The target, an antibiotic biosynthesis monooxygenase from Leptospira, has this sequence: MIVIVSSYKVLEEKIEEFKRVSAEMAKESLETEEGVLRLDVLQGDGDAARFLFIEAYKSEAARKKHLETPQFVSWRRAVPEWFSQGSTSIQYLPIQTDLQK

The starting binder, an 85-residue minibinder, has this one: SLEEKVEKSIEKMIEVFEEYLSKEEIVEYFRYGGSSKKAQEAREAFKKKYPEEYNLAIEDEKGYQVFKKLIKKVLEKLEEELKNQ

The site on the target includes a helical face bearing R63, L67, F72, W75, R76 and R77, a loop from F83 to S87, and strand residues Y8, K9 and T88 to Q91. The binder meets it with helices 2 to 5 and the loop after helix 2. All structures and binding effects here are model predictions, and experiments might disagree. Each trial mutates the parent, meaning the best binder so far, and is judged against it.

Trial 1 is Q40S+Y64R. Binder Q40, in helix 3, rests against target I90, while Y64, in helix 5, lies along target F83 to G86. The prediction is a far worse binder. The variant has no reliable placement on the target, so there are no new contacts to read. Swapping a broad ring for a flexible, charged chain may remove support for the target loop, but Q40S could share the blame.

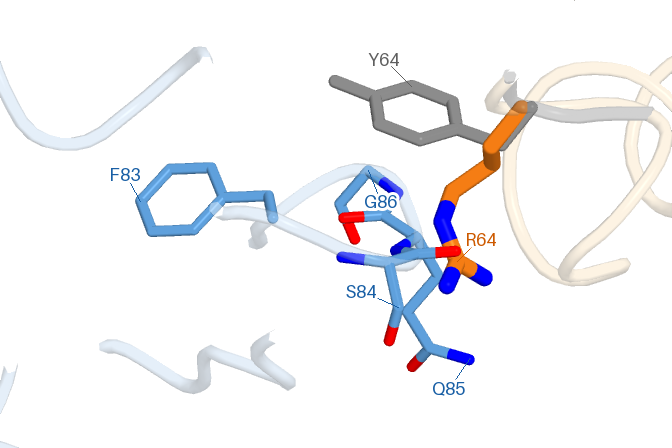
Y64R beside target F83 to G86, with the variant laid onto the parent's pose, the old side chain gray, the new one orange and target residues blue. Throughout, dashed lines are the polar contacts of just the one model drawn; the text counts only contacts that most of the models share.

Trial 2 is R31Y+Y64L. Binder R31, in helix 2, only grazes target R76, and Y64 covers the target loop. Next to the parent, this variant is predicted to bind far worse. Again no trustworthy pose emerges. Both trials remove Y64, which suggests that its flat ring matters, though neither tests it alone.

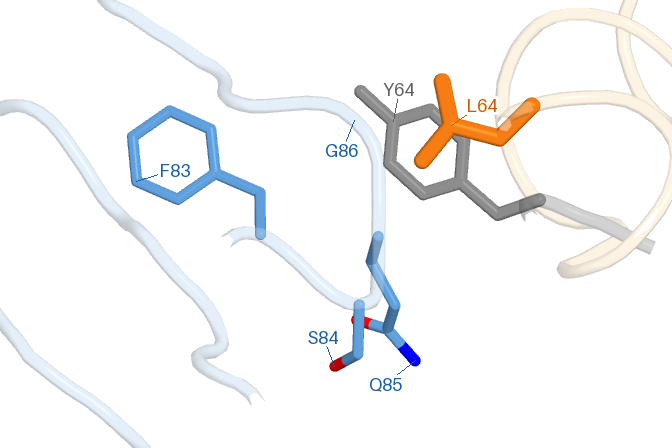
Y64L beside target F83, S84, Q85 and G86.

Trial 3 is Q40E, at the binder glutamine resting on target I90. Grafting it onto the parent greatly improves the modelled grip, and the variant becomes the parent. E40 keeps the I90 contact and adds a hydrogen bond to the backbone of target Q91. Elsewhere, binder E28 gains a salt bridge to target R76, while binder Q65 loses its bond to the target F83 backbone. Glutamate has nearly glutamine's shape but is a stronger hydrogen-bond acceptor, which probably suits this strand.

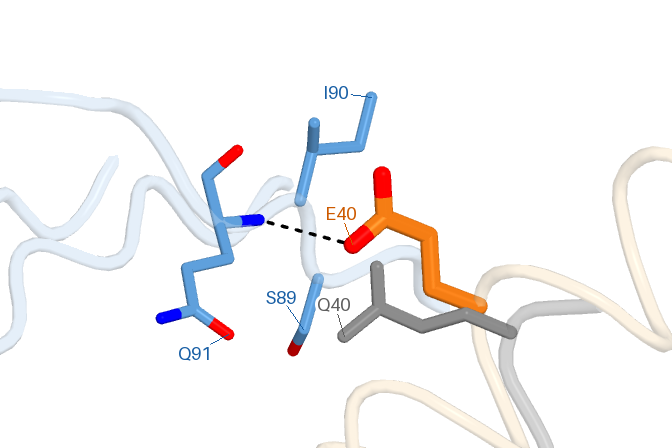
Q40E beside target S89, I90 and Q91.

Trial 4 is Y32F. Binder Y32, in helix 2, lies against target R76 and R77. The variant's predicted affinity decreases. F32 only brushes target F72 and R76, and the binder's E28 salt bridge goes, although the backbone of binder F30 and R31 now bonds to R76. Only a hydroxyl has been removed, so that polar tip may help seat the ring among the arginines.

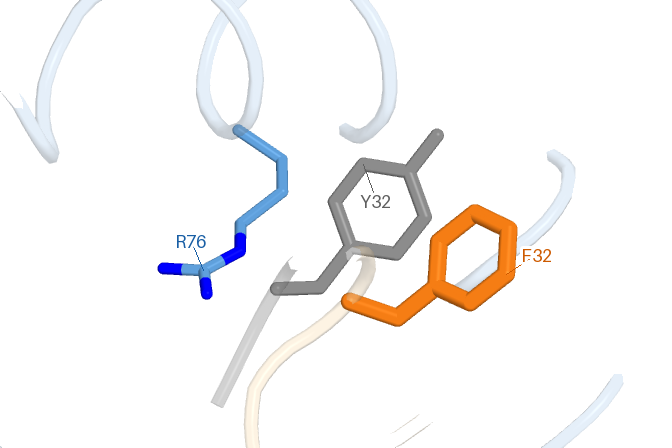
Y32F near target R76, with the parent laid onto the variant's pose.

Trial 5 is E28F, at the helix 2 glutamate that pairs with target R76. It is likely a large setback for binding. F28 finds no stable partner, and binder R43 and I58 lose contacts with target S89 and G86. The lost charge is the obvious suspect, but a bulky, nonpolar ring may itself disturb how the binder sits.

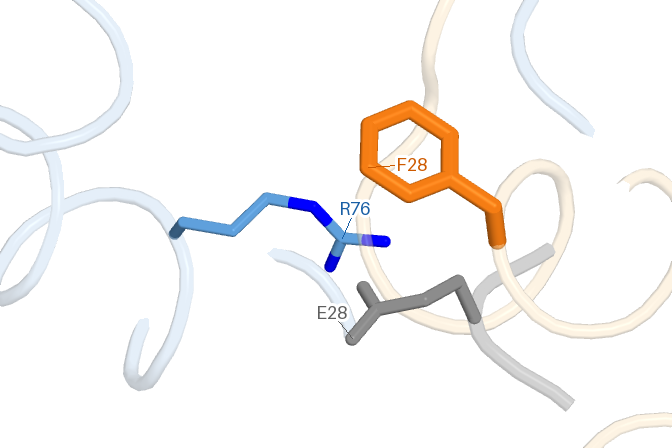
E28F near target R76.

Trial 6 is S35W. Binder S35, in the loop after helix 2, hydrogen-bonds to target R63. The prediction is a worse binder. W35 reaches a largely hydrophobic patch of target Y8, L67, F72, W75, R76 and F83, and its backbone bonds to R63. However, binder E40 leaves target I90 and Q91 for R63 and S89. Accommodating so large a ring seems to cost more than the new packing returns.

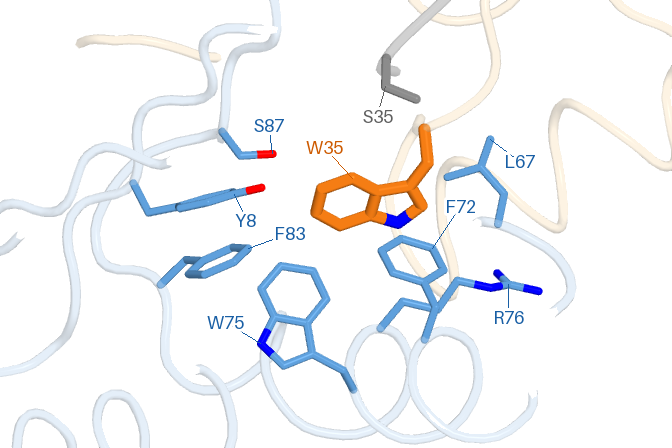
S35W among target Y8, L67, F72, W75, R76, F83 and S87.

Trial 7 is K37M. Binder K37, in helix 3, makes only glancing contact with target Q91. Compared with the parent, the variant is expected to bind far worse. M37 is just as peripheral, yet the pose shifts, separating binder E28 and Y32 from target R76 and breaking the bond from binder E40 to target Q91. The local contacts do not explain so large an effect.

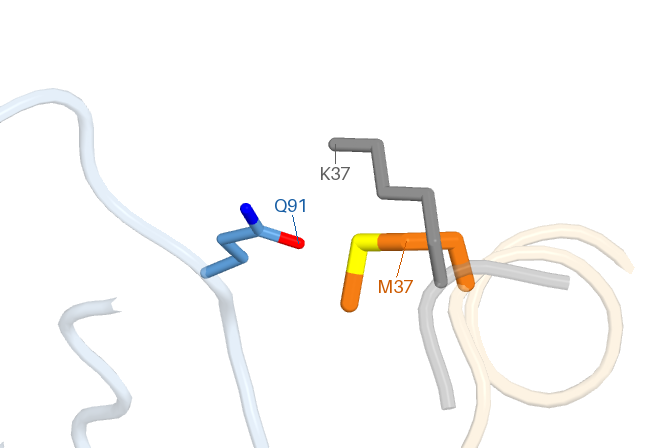
K37M near target Q91.

Trial 8 is E40Y, at the binder glutamate that touches target I90 and bonds to the Q91 backbone. This mutation loosens the modelled grip. Y40 still leans on I90, but the hydrogen bond is gone, and binder E28 and Y32 lose their salt bridge and packing with target R76. A rigid ring apparently cannot follow the strand as a slimmer, flexible side chain does.

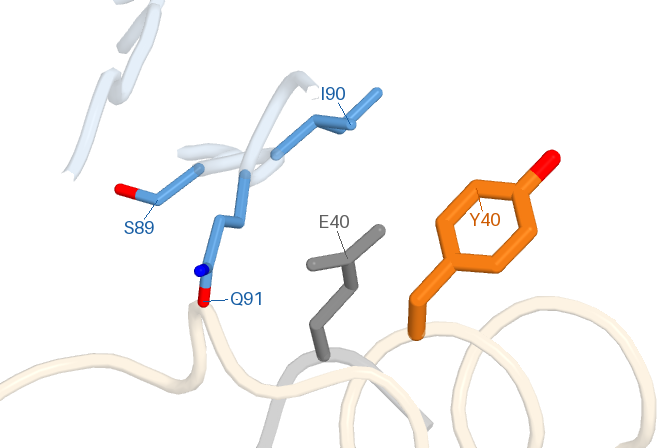
E40Y beside target S89, I90 and Q91.

Trial 9 is V66I, at a helix 5 residue with no lasting target contact. Predicted affinity is about maintained, and the parent stays. I66 does not engage the target either, so the extra methylene presumably has little bearing on the interface.

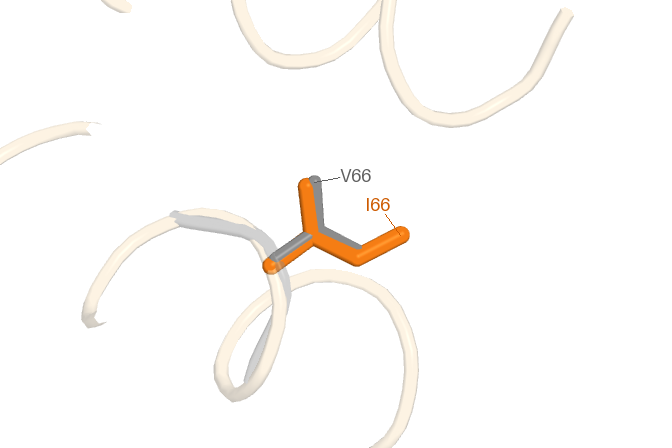
V66I, with no target residue close enough to draw.

Trial 10 is K37L+R43N, both in helix 3. Binder K37 skims target Q91, while R43 lies on target T88 and hydrogen-bonds to the S89 backbone. The pair is likely a large setback. Neither new residue holds on to the target, and binder E28, Y32 and E40 lose contacts too. Asparagine is probably too short to replace arginine, but K37M alone was very costly, so either mutation could be responsible.

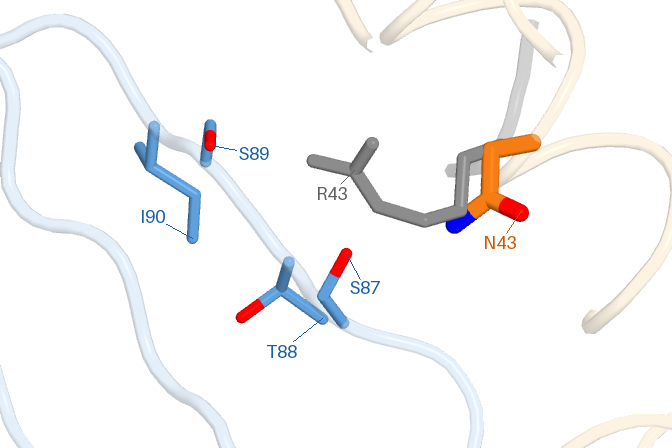
R43N near target S87, T88, S89 and I90.

Trial 11 is S35Y, returning to the binder serine that bonds to target R63. The prediction is a better binder, and it becomes the parent. Y35 nestles against target Y8, L67, F72, W75 and R76, with a backbone bond to R63. Binder G33 gains a backbone bond to target R76, and binder E40 and E61 add packing on target Q91 and K9. Tyrosine seems large enough to use this patch but, unlike tryptophan, small enough to leave E40 in place.

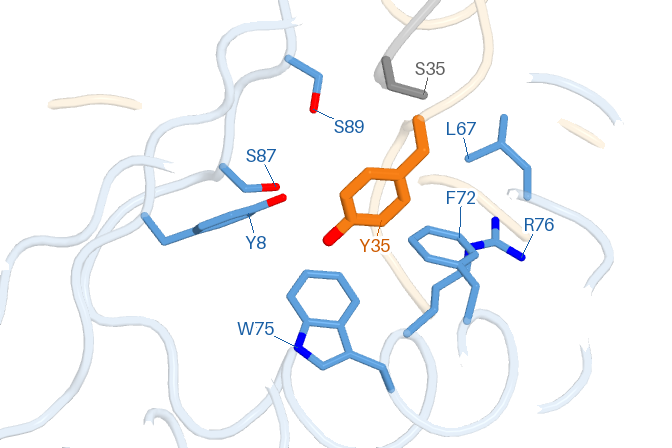
S35Y among target Y8, L67, F72, W75, R76, S87 and S89.

Trial 12 is Y32G+N84K. Binder Y32 rests on target R76 and R77, whereas N84, at the end of helix 5, has no regular target partner. Next to the parent, the variant is predicted to bind far worse. G32 offers only a backbone bond to R76, and K84 stays clear of the target. Binder Y35 moves from target Y8 and L67 toward I4, S89 and Q91. Losing the ring and making helix 2 more flexible is the likelier cause, though N84K is not tested separately.

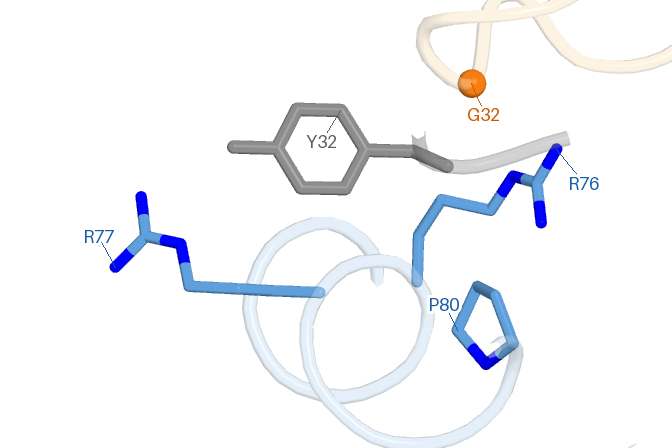
Y32G near target R76, R77 and P80.

Trial 13 is Y32E, at the same binder tyrosine on target R76 and R77. Grafting it onto the parent weakens the modelled grip. E32 touches R77 and forms a salt bridge with it, but no longer covers R76, and binder Y35 loses target Y8. Together with Y32F, this suggests that the position needs both a broad ring and a polar tip, and that an opposite charge is not enough.

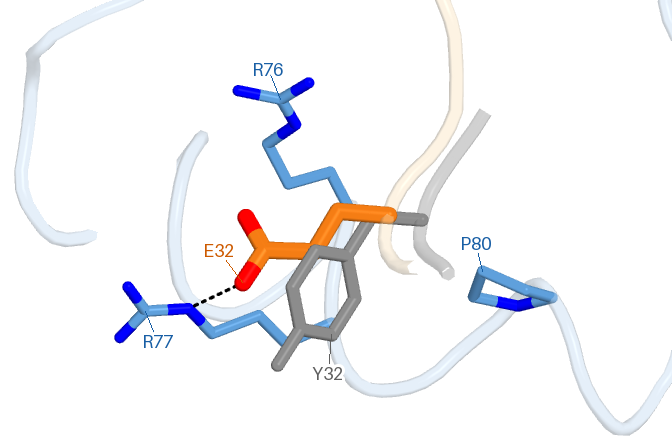
Y32E near target R76, R77 and P80.

Trial 14 is K37Y. In this parent, binder K37 lightly brushes target R63 and Q91. The variant's predicted affinity falls sharply. Y37 merely grazes Q91, and the pose shifts, costing binder Y32, G33 and Y35 their contacts with target R77, R76 and Y8, respectively. Every replacement tried for K37 removes its charge, which may help orient the binder, but the contacts cannot confirm this.

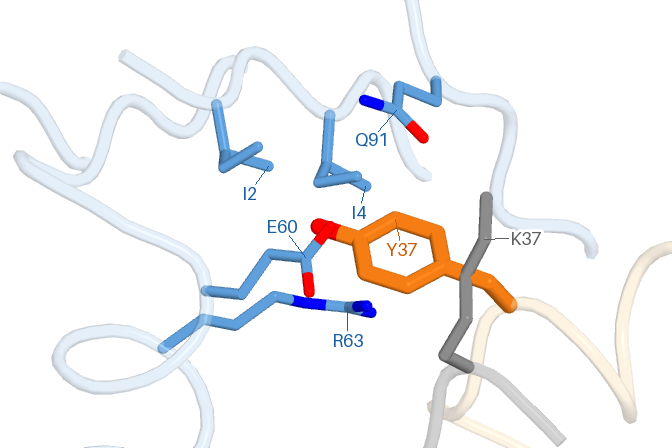
K37Y near target I2, I4, E60, R63 and Q91.

Trial 15 is E28Q, at the binder glutamate paired with target R76. It is likely a wash, and the parent stays. Q28 keeps only a faint contact with R76, and binder E61 loses its packing on target Q85. The salt bridge therefore looks dispensable, and the damage from E28F more probably came from the bulky, nonpolar ring.

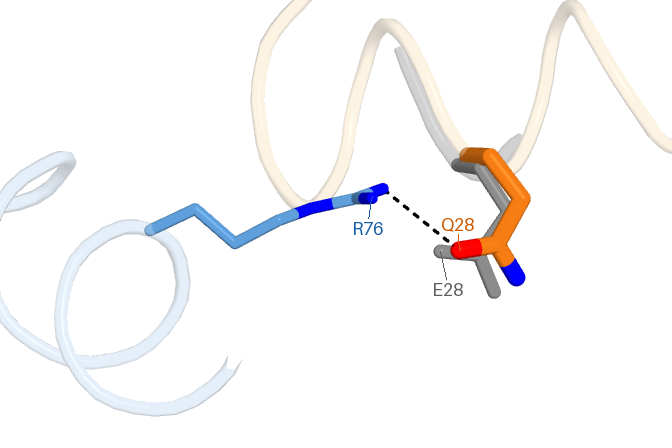
E28Q near target R76.

Trial 16 is G33W. Binder G33, in the loop after helix 2, bonds to target R76 through its backbone. The prediction is a far worse binder. W33 presses against target Y8, W75, P80 and F83, but the pose shifts, with binder Y35 losing target Y8 and F72 and binder Y32 losing target R77. The two large rings at 33 and 35 seem to compete for one patch, and the loop may also need glycine's flexibility.

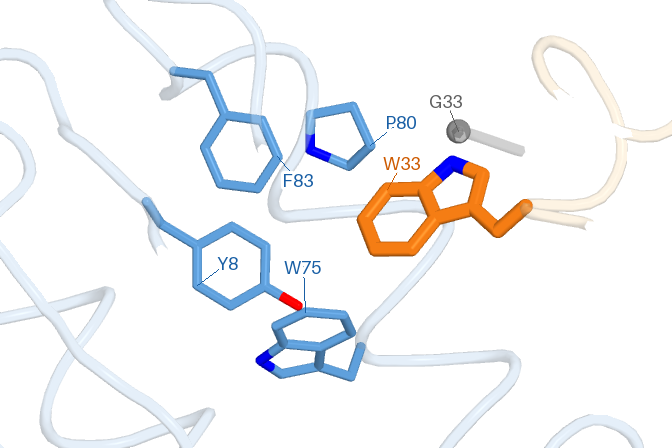
G33W among target Y8, W75, P80 and F83, with the parent laid onto the variant's pose.

Trial 17 is A57L+I58M, both in helix 4. Binder A57 has no persistent target contact, while I58 sits on target G86 and shares a backbone-to-backbone hydrogen bond with it. The variant is expected to bind better than the parent, and it takes over. M58 keeps both interactions, and L57 remains off the target. Binder E40 and E61 actually give up some contacts, so the interface does not explain the gain. Leucine might brace the binder's fold, or methionine might fit G86 more easily, but neither can be credited alone.

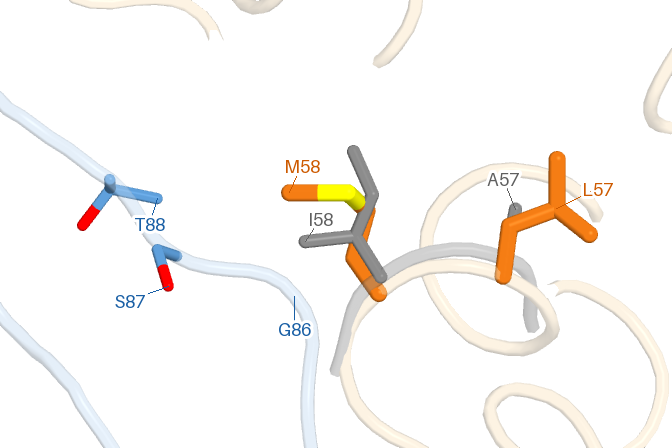
A57L+I58M near target G86, S87 and T88.

Trial 18 is E40M+Y64F. Binder E40 touches target I90 and bonds to the Q91 backbone, and Y64 lies along target F83 to G86. The pair leaves the modelled grip about unchanged, so the parent stays. F64 covers the same stretch of loop, suggesting that the ring matters more than the hydroxyl here. M40 trades the glutamate's contacts for packing on target I4, R63 and S89. A flexible chain may thus have another way to fit, although the two mutations could be offsetting each other.

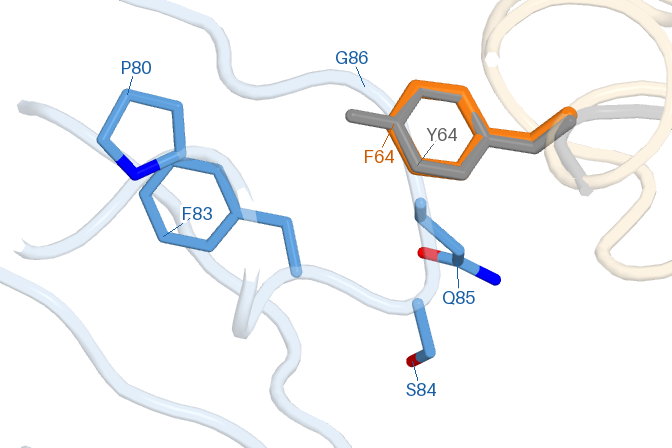
Y64F beside target P80 and F83 to G86.

The best design overall is the trial 17 variant, which carries S35Y+Q40E+A57L+I58M. It is predicted to bind far better than the starting binder, with a confidently modelled interface.

Its sequence is: SLEEKVEKSIEKMIEVFEEYLSKEEIVEYFRYGGYSKKAEEAREAFKKKYPEEYNLLMEDEKGYQVFKKLIKKVLEKLEEELKNQ

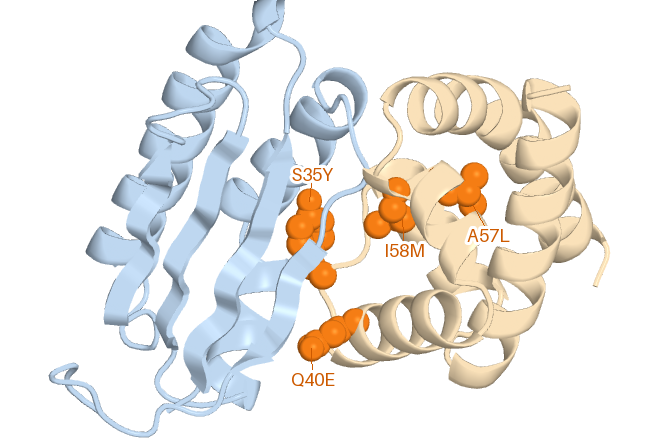
The final complex, with the target pale blue, the binder pale orange and side chains that differ from the start shown as orange spheres.

On the target's helical face, the predictions favor two binder tyrosines: Y35 in the patch formed by target Y8, L67, F72, W75 and R76, and Y32 across target R76 and R77. They keep glycine at binder position 33 and accept either glutamate or glutamine at 28. Along the target strand, they favor glutamate at binder position 40, against I90 and the Q91 backbone, with methionine a possible alternative. Binder R43, which reaches the target S89 backbone, appears worth keeping, as does K37 despite its slight contact.

Along the target's F83 to G86 loop, the predictions favor an aromatic ring at binder position 64 and the L57 and M58 pair, with M58 on G86, though these were only tested in combinations. Binder E59 and K68 add hydrogen bonds in this region and E61 pairs with target K9, all without being tested by mutation. The predictions argue against tryptophan at 33 or 35, rings at 28 or 40, and replacing Y32 or K37. Above all, they disfavor side chains that win local contacts by dislodging the rest of the interface.